Target, glycine cleavage system H protein: MKVPADLKYSKEHEWVKVDGNRAIVGITDFAQESLGDIVFVELPSVGDTVEVDDTFGVVESVKTASDLYVPVSGEVVEVNNEVIDSPELVNQDPYGKGWMMVVEMSDPSQLDNLMSAEEYKAMVEEGN

Starting nanobody: QVQLQESGGGLVQAGGSLRLSCAASGQTSNIYAMGWFRQAPGKEREFVALINVKSGITYYADSVQGRFTISRDNAETTVYLQMNSLKPEDTAVYYCAALARRPRPGERPLRYWGQGTQVTVSS

Predicted complex (target, then binder):
């Protein structure tokens, strides 16, 4: 199970990479493995406003569908159309080509509510 | 809004082959994947095979990997399941499925189902 040290993590298995006032968002290696083969991804539109604890999209695997939860509030400034066209990228490269959206953060202090890699790893390992 | 029509089921001896077909009609433009699920008596419906209509990537349950092949025609309206080396445990009703986006953002996709075709594998 990969948990990159330089990212922040939500309880809903989203990762966040901070780049200035922007947050890059995707799902973790644990999440994609738990879902199985992903066949569908729906993401917001550029210009949408997203709020913490709301959903921003959907992934569906051969087994089930799962909601994607907003880890930080802000305006969506990029979405990964490559993942929409090729959902298997989320399985293959969850922290790289499997990224989903970029949010221009409206309240960067919300990052303090996210877990470090060590906290996230502990949470996942205890639940297993 | 999407209708699915299966054909090709029947009775076959173990080790034999069958080819299932599923034709999709109606509002097919939102379909992003098509495939097959099956349900044996007293069991839950289980995944068999799926093809992504844009990328062409195929997915198989472990129990059928190497024996079954999913494909689609050039017009992208019909999918096929070639079933080889059939076993008695493959006996089930086989359902064609189509997975389609909803028009509202953030909604879970729709799964359309055919009426099913019986496959019976005798030993």
């Amino acid at each position: 199970m990969k948990v990159p040290a330089d990212l922040k993590y939500s309880k809903e298995h989203e990762w966040v990479k901070v780049d200035g006032n922007r947050a890059i968002v995707g799902i973790t290696d644990f999440a994609q493995e738990s879902l199985g083969d992903i066949v569908f991804v729906e993401l917001p539109s550029v210009g949408d406003t997203v709020e913490v604890d709301d959903t921003f999209g959907v992934v569906e695997s051969v087994k089930t569908a799962s909601d994607l939860y907003v880890p930080v509030s802000g305006e969506v400034v990029e979405v990964n159309n490559e993942v929409i066209d090729s959902p298997e990228l989320v399985n293959q490269d969850p922290y790289g080509k499997g990224w989903m959206m970029v949010v221009e953060m409206s309240d960067p202090s919300q990052l303090d509510n996210l877990m470090s890699a060590e906290e996230y790893k502990a949470m996942v390992e205890e639940g297993n | 809004q999407v209708q699915l029509q299966e054909s090709g089921g029947g009775l076959v001896q173990a080790g034999g082959s069958l080819r299932l077909s599923c034709a999709a009609s109606g509002q097919t433009s939102n379909i992003y994947a098509m495939g097959w699920f099956r349900q044996a008596p007293g069991k839950e419906r289980e995944f068999v095979a799926l093809i992504n209509v844009k990328s062409g990537i195929t997915y198989y349950a472990d129990s059928v990997q190497g024996r079954f092949t999913i494909s689609r025609d050039n017009a992208e309206t019909t999918v096929y399941l070639q079933m080889n080396s059939l076993k008695p445990e493959d006996t089930a009703v086989y359902y064609c499925a189509a997975l389609a986006r909803r028009p509202r953002p953030g909604e879970r996709p729709l799964r359309y189902w055919g009426q099913g075709t019986q496959v019976t594998v005798s030993s």

The site on the target comprised strand residues Val39 to Glu42, Asp48, Thr49, Val58, Glu60, Ala65 and Asp67; helical residues Ile84, Asp85, Pro87, Glu88 and Gln92; and loop residues Asp37, Ile38, Val62 and Ser86. Numbering is sequential along each chain and follows no antibody scheme. All structures and effects on binding described here were computed, not measured. Each mutant carried replacements in the nanobody and was compared with the baseline, the best design up to that point.

The first mutant combined p.Ile57Tyr in CDR2 with p.Gly106Leu in CDR3, and its predicted affinity was far higher. The starting nanobody could not be placed reliably on the target, whereas this one had a defined pose. Tyr57 lay against target Glu88 and hydrogen-bonded to Gln92, as suits a broad ring with a polar tip. Leu106 rested against target Glu42, Leu43 and Phe56, with a hydrogen bond from its backbone to Glu42. Either replacement may have supplied the gain, and both entered the baseline.

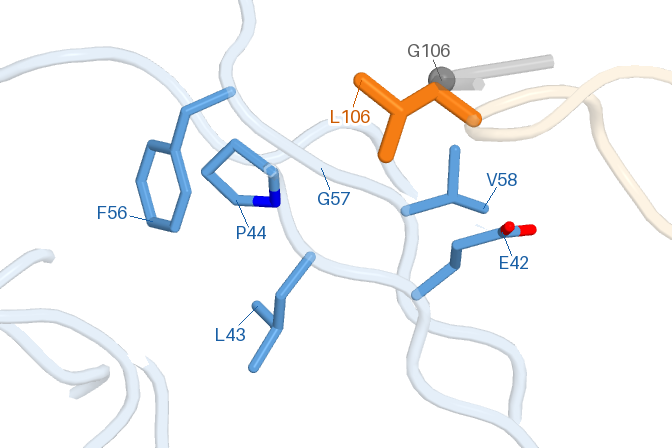
Binder p.Gly106Leu near target Glu42, Leu43 and Phe56, with the old residue in gray, the new one in orange and target residues in blue. Throughout, dashed lines are the polar contacts of just the one model drawn; the description keeps to bonds found in a majority of the models.

The CDR3 replacements p.Leu99Trp, p.Leu106Met and p.Arg111Tyr gave a predicted loss and were dropped. Leu99 had grazed target Val39, but Trp99 found no lasting partner. Met106 contacted target Phe56 and Gly57 without the backbone bond to Glu42. Tyr111 hydrogen-bonded to target Glu60, where arginine had formed a salt bridge and also bonded to the Ser61 backbone. Binder Tyr32 lost its bond to Glu60, and new polar contacts from binder Arg101 apparently did not compensate.

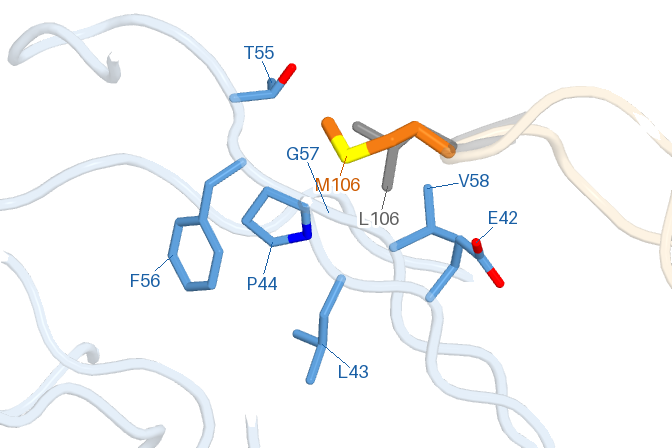
Binder p.Leu106Met beside target Glu42, Phe56 and Gly57.

With p.Leu50Ile and p.Tyr57Asn in CDR2, the nanobody was predicted to bind far worse. Leu50 had sat against target Val39, while isoleucine, which branches closer to the backbone, only brushed Val39 and Val62. Asn57 hydrogen-bonded to target Glu88 but gave up the ring's packing and the bond to Gln92. Nearby, binder Lys54 lost its packing with target Asp85, and binder Tyr59 switched its hydrogen bond from the target's Ile38 backbone to Glu88. Looser packing across CDR2 was a plausible cause.

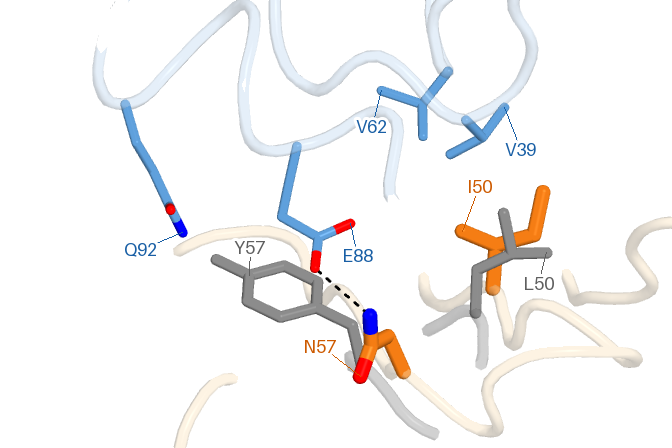
Binder p.Tyr57Asn and p.Leu50Ile with target Val39, Val62, Glu88 and Gln92.

Another CDR2 pair, p.Ser55Asn and p.Tyr59Lys, was computed to be highly unfavorable and left no dependable pose. Ser55 had made only glancing contact with target Asp85 and Ser86. Tyr59 had covered target Asp37, Ile38 and Val39 and bonded to the Ile38 backbone. A flexible lysine probably could not replace that ring, even beside an acidic residue, although the effect of Asn55 could not be separated.

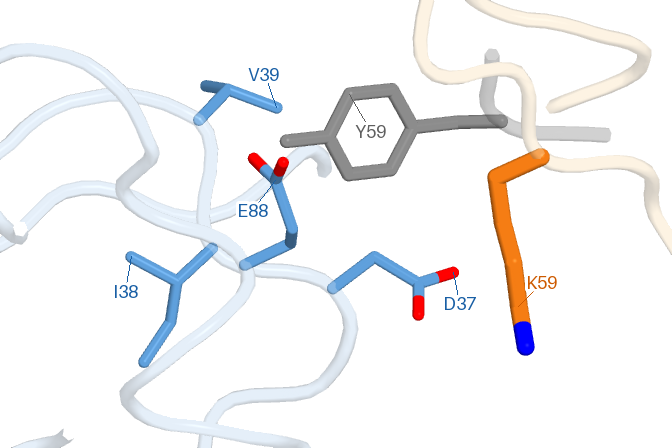
Binder p.Tyr59Lys near target Asp37, Ile38 and Val39.

A mutant carrying p.Tyr32Asn in CDR1 with p.Arg104Gly and p.Leu106Gly in CDR3 was predicted to bind better and became the baseline. Asn32 stayed against target Phe40, though without tyrosine's bond to Glu60. Arg104 had lacked a stable partner, and Gly104 skimmed target Glu42. The return to Gly106 exchanged leucine's contacts for light ones with target Glu42, Gly57 and Val58. Elsewhere, binder Arg101 gained a salt bridge to target Glu42, while binder Asn52 and Ser55 gained hydrogen bonds to the target's Asp85 backbone and Glu88, respectively. The glycines may have let the loops settle more favorably.

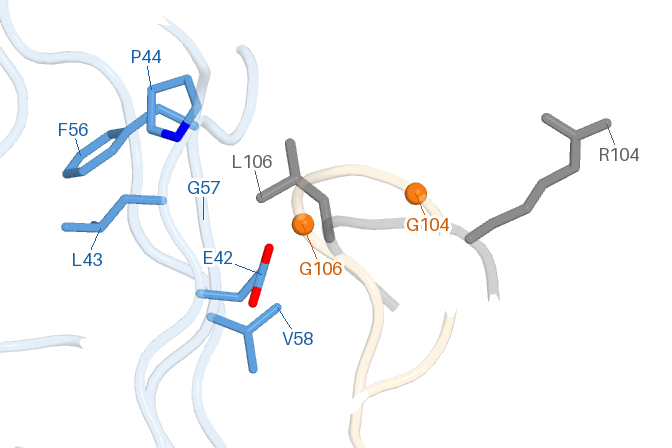
Binder p.Leu106Gly and p.Arg104Gly with target Glu42, Phe56, Gly57 and Val58.

Together, p.Asn32Ser, p.Leu50Tyr and p.Pro109Phe, one in each CDR, produced a large predicted loss. No trustworthy pose remained. In the baseline, Asn32 had met target Phe40, Leu50 had met Val39, and Pro109 had lain against Phe40 and Glu60. Aromatic rings may have crowded these close contacts, but without a pose that remained conjecture.

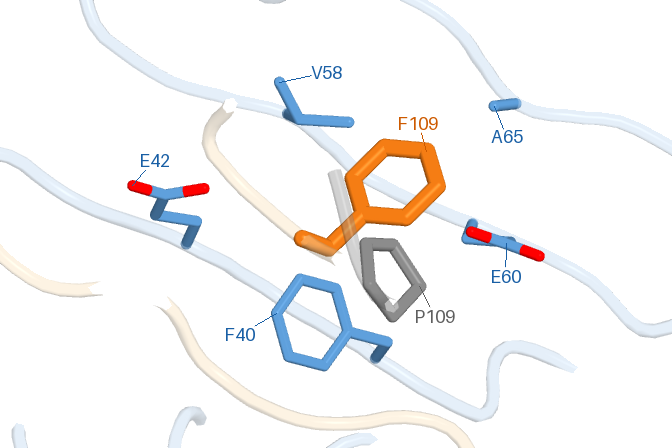
Binder p.Pro109Phe near target Phe40, Val58 and Glu60.

The pairing of p.Tyr57Asn and p.Gly104His was predicted to destabilize the complex greatly. Asn57 still leaned on target Glu88, His104 lost glycine's faint contact with Glu42, and binder Ser55 gained packing with target Ser86. These small shifts did not explain the size of the loss, although asparagine offers much less surface than tyrosine.

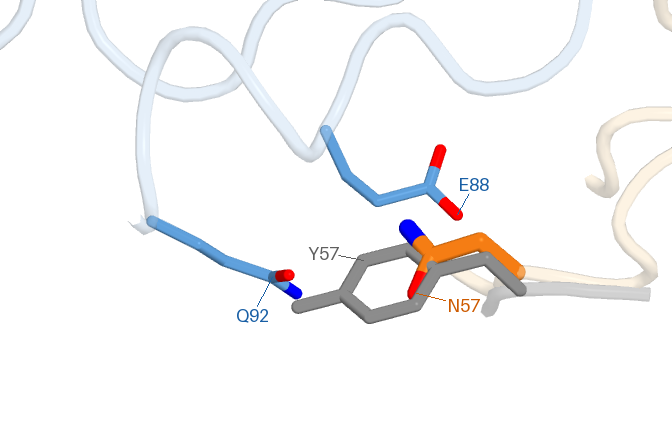
Binder p.Tyr57Asn beside target Glu88 and Gln92.

After p.Glu107Gln and p.Pro109Ala in CDR3, predicted affinity was higher, and both were carried forward. Gln107, like the glutamate, only brushed target Phe40 and Glu42, but it removed a negative charge near an acidic surface. Ala109 kept proline's contact with Phe40 and formed a backbone hydrogen bond to target Glu60, plausibly because alanine has the amide hydrogen that proline lacks. Binder Arg111 also gained a bond to the target's Ser61 backbone.

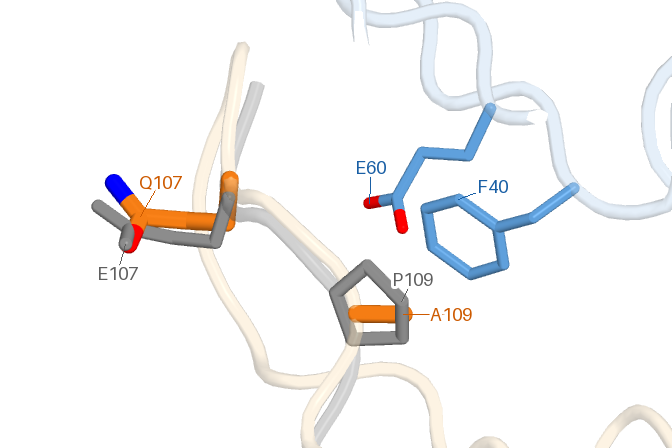
Binder p.Pro109Ala and p.Glu107Gln with target Phe40 and Glu60.

The mutant with p.Arg101Trp and p.Arg108Tyr in CDR3 was predicted to bind much worse. Arg101 had lain against target Phe40, bonded to the Val41 and Ile84 backbones and paired with Glu42. Tryptophan covered the same residues without those polar bonds. Arg108 had stretched over target Val58 and Ala65 to a salt bridge with Asp67, whereas Tyr108 merely grazed Glu42. Binder Ala109 also lost its bond to target Glu60. Aromatic bulk seemed a poor substitute for complementary charge here.

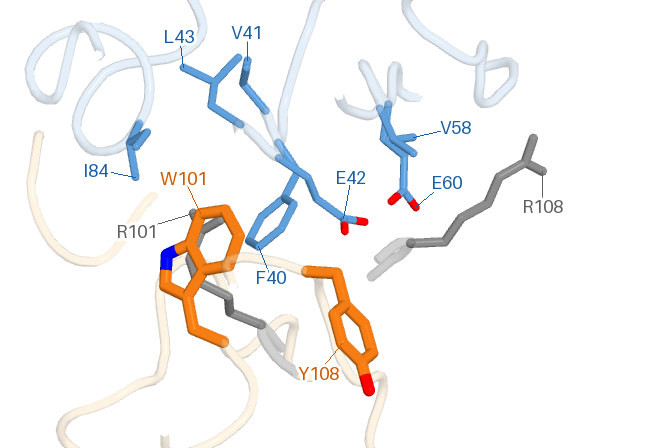
Binder p.Arg101Trp and p.Arg108Tyr among target Phe40, Val41, Glu42, Val58 and Ile84.

Introducing p.Arg108Glu and p.Ala109Arg left predicted affinity far lower. Glu108 held no consistent contact, as might be expected of a carboxylate replacing the partner of target Asp67. Arg109 stayed against target Phe40 and formed a salt bridge to Glu60 in place of the backbone bond. Meanwhile, binder Arg101 lost its bridge to target Glu42, and binder Arg111 its bond to Ser61. Moving the positive charge along by one residue did not preserve the loop's network.

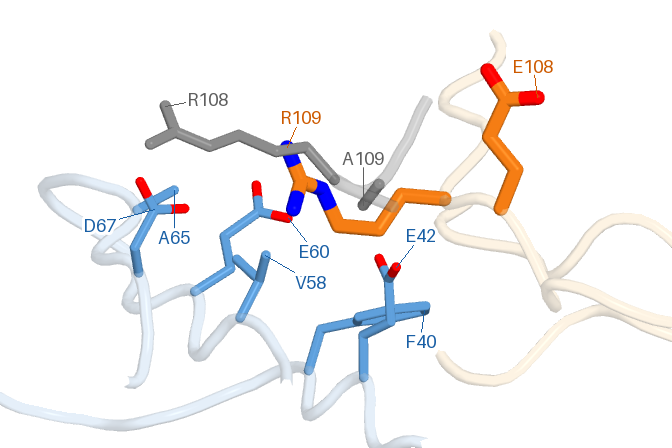
Binder p.Ala109Arg and p.Arg108Glu with target Phe40, Glu60, Ala65 and Asp67.

The replacements p.Tyr59His and p.Ala109Leu were computed to be strongly unfavorable. His59 hydrogen-bonded to target Asp37 and still reached Val39, but no longer engaged Ile38. Leu109 retained alanine's contacts and added packing with target Glu60. Although binder Ser55 and Gly106 gained contacts, binder Asn52 lost its bond to target Asp85, and binder Arg101 its links to Val41 and Glu42. The shorter ring or the bulkier leucine may have shifted the pose.

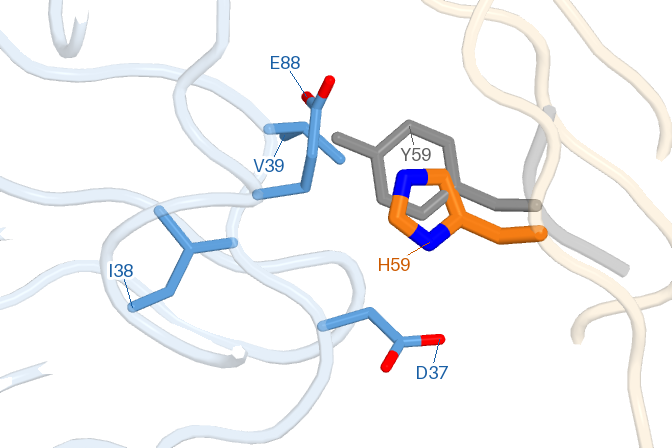
Binder p.Tyr59His beside target Asp37, Ile38 and Val39.

Combining p.Asn52His in CDR2 with p.Gly104His brought a predicted loss. His52 kept the bond to the target's Asp85 backbone, added one to the Val39 backbone and met Pro87. His104 again lacked a steady partner, and the bonds from binder Arg101 and Arg111 to the target's Val41 and Ser61 backbones disappeared. Richer local contacts were perhaps outweighed by disturbance of CDR3.

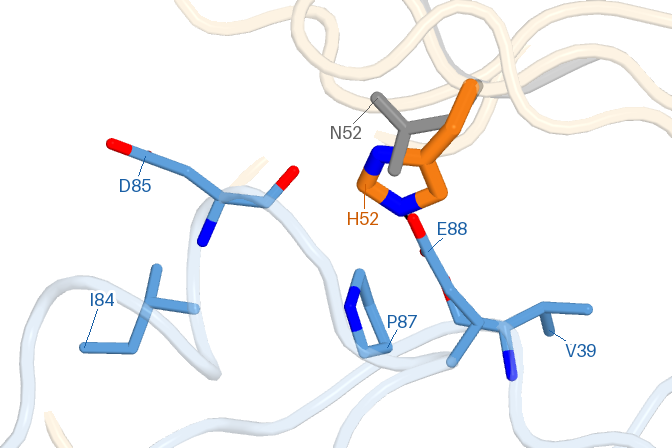
Binder p.Asn52His near target Val39, Asp85 and Pro87.

For p.Tyr59Leu with p.Ala109Tyr, predicted affinity was much lower. Leu59 touched only target Asp37, having lost Ile38 and Val39, and had no hydroxyl for the backbone bond. Tyr109 lay against target Phe40 and Glu60 and hydrogen-bonded to the latter, but no longer through its own backbone. Binder Arg101, Arg108 and Arg111 lost contacts with target Glu42, Ala65 and Ser61, respectively, suggesting that both loops fitted less well.

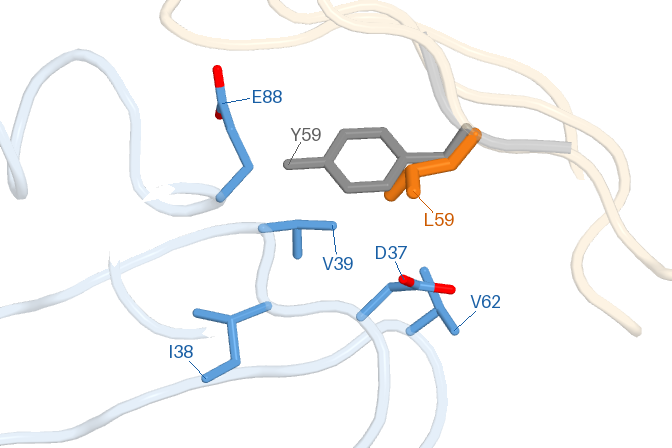
Binder p.Tyr59Leu with target Asp37, Ile38 and Val39.

In CDR2, p.Lys54Arg together with p.Tyr57Asn led to a steep predicted loss, and the mutant could not be placed on the target with any certainty. Lys54 had lain against target Asp85 and formed a salt bridge with it, while Tyr57 had rested on target Glu88. Arginine preserved the charge but changed its shape and reach. Since every mutant containing Asn57 had fared badly, removal of the ring was the likelier cause, though neither replacement was tested alone.

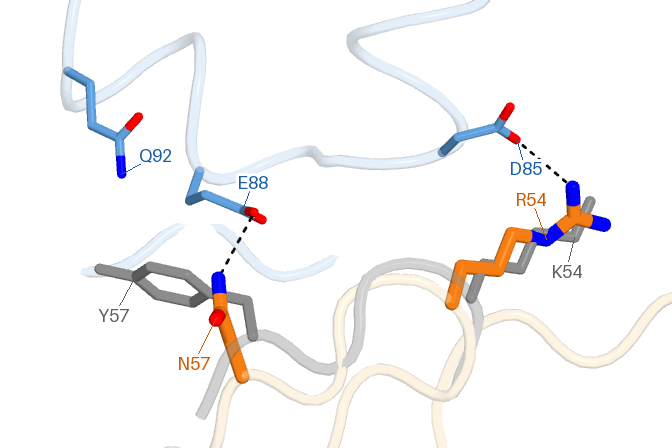
Binder p.Lys54Arg and p.Tyr57Asn near target Asp85, Glu88 and Gln92.

The set of p.Asn32Arg, p.Gly104Arg and p.Ala109Tyr was predicted to destabilize the complex severely. In this baseline, Asn32 had bonded to the target's Val39 backbone and Gly104 had skimmed Glu42. Neither arginine found a lasting partner, despite the target's acidity. Tyr109 kept the Phe40 contact and, this time, its backbone bond to target Glu60. Yet binder Arg101 and Arg111 lost their bonds to target Val41 and Ser61, possibly because the larger residues displaced CDR3.

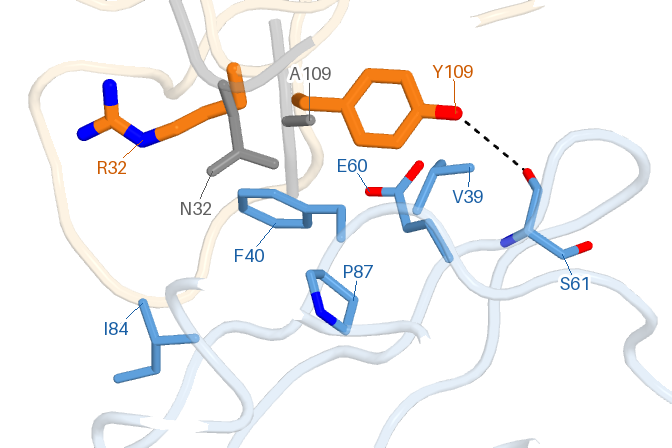
Binder p.Ala109Tyr and p.Asn32Arg with target Val39, Phe40, Glu60 and Ser61.

With p.Pro105Arg and p.Arg111Tyr in CDR3 came a predicted gain, and both replacements were kept. Pro105 had only grazed target Glu42, whereas Arg105 lay against target Asp48 and formed a salt bridge with it. Tyr111 gave up arginine's bridge to target Glu60 and its bond to the Ser61 backbone, leaving only a faint contact with Val62. The new charge pair may have outweighed the lost one, but the two effects could not be separated.

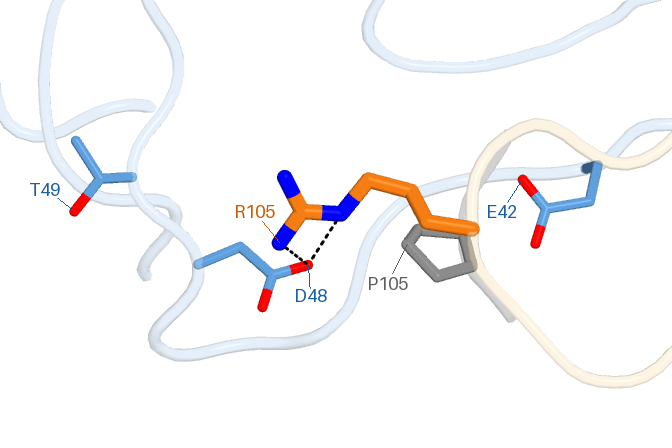
Binder p.Pro105Arg beside target Glu42, Asp48 and Thr49.

That mutant was the best design overall: QVQLQESGGGLVQAGGSLRLSCAASGQTSNINAMGWFRQAPGKEREFVALINVKSGYTYYADSVQGRFTISRDNAETTVYLQMNSLKPEDTAVYYCAALARRPGRGQRALYYWGQGTQVTVSS

It was predicted to bind far better than the starting nanobody, with a well-defined modelled interface. It carried p.Tyr32Asn, p.Ile57Tyr, p.Arg104Gly, p.Pro105Arg, p.Glu107Gln, p.Pro109Ala and p.Arg111Tyr, while position 106 had returned to glycine.

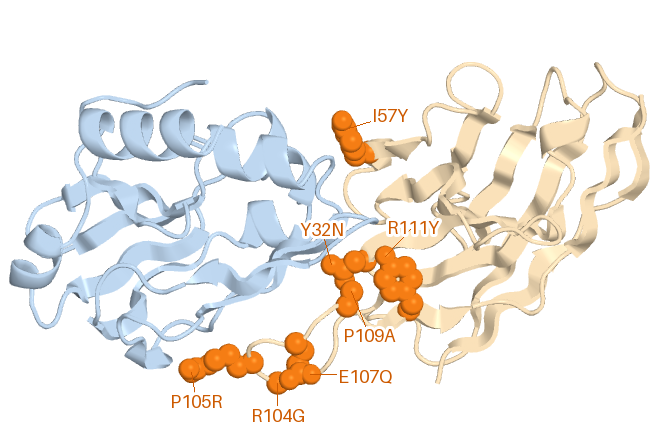
The final complex, with the target in pale blue, the nanobody in pale orange and side chains that differ from the start as orange spheres.

The predictions favored a binder that covered the target's hydrophobic Val39 and Phe40 and met the surrounding acids with well-placed positive charges. Binder Leu50, Tyr59 and Leu99 covered Val39, binder Asn32, Arg101 and Ala109 met Phe40, and framework Phe47 lay against target Val62. In CDR2, tyrosine was preferred at 57, against target Glu88, and at 59, where it also bonded to the target's Ile38 backbone. Polar Asn52 and Ser55 supplied hydrogen bonds to target Asp85 and Glu88. Binder Lys54, Arg105 and Arg108 formed salt bridges with target Asp85, Asp48 and Asp67, respectively. Between the CDR3 arginines, small residues were favored: glycine at 104 and 106 and alanine at 109, the last two bonding through their backbones to target Glu42 and Glu60.

The predictions went against mutants that removed either of those tyrosines, altered Leu50, replaced Arg101 or Arg108, or put bulky side chains at 104 or 109. Negative charge at 107 or 108 also seemed best avoided, and added arginines without an acidic partner showed no sign of helping. Because every mutant combined replacements, each preference at a single position remained an inference.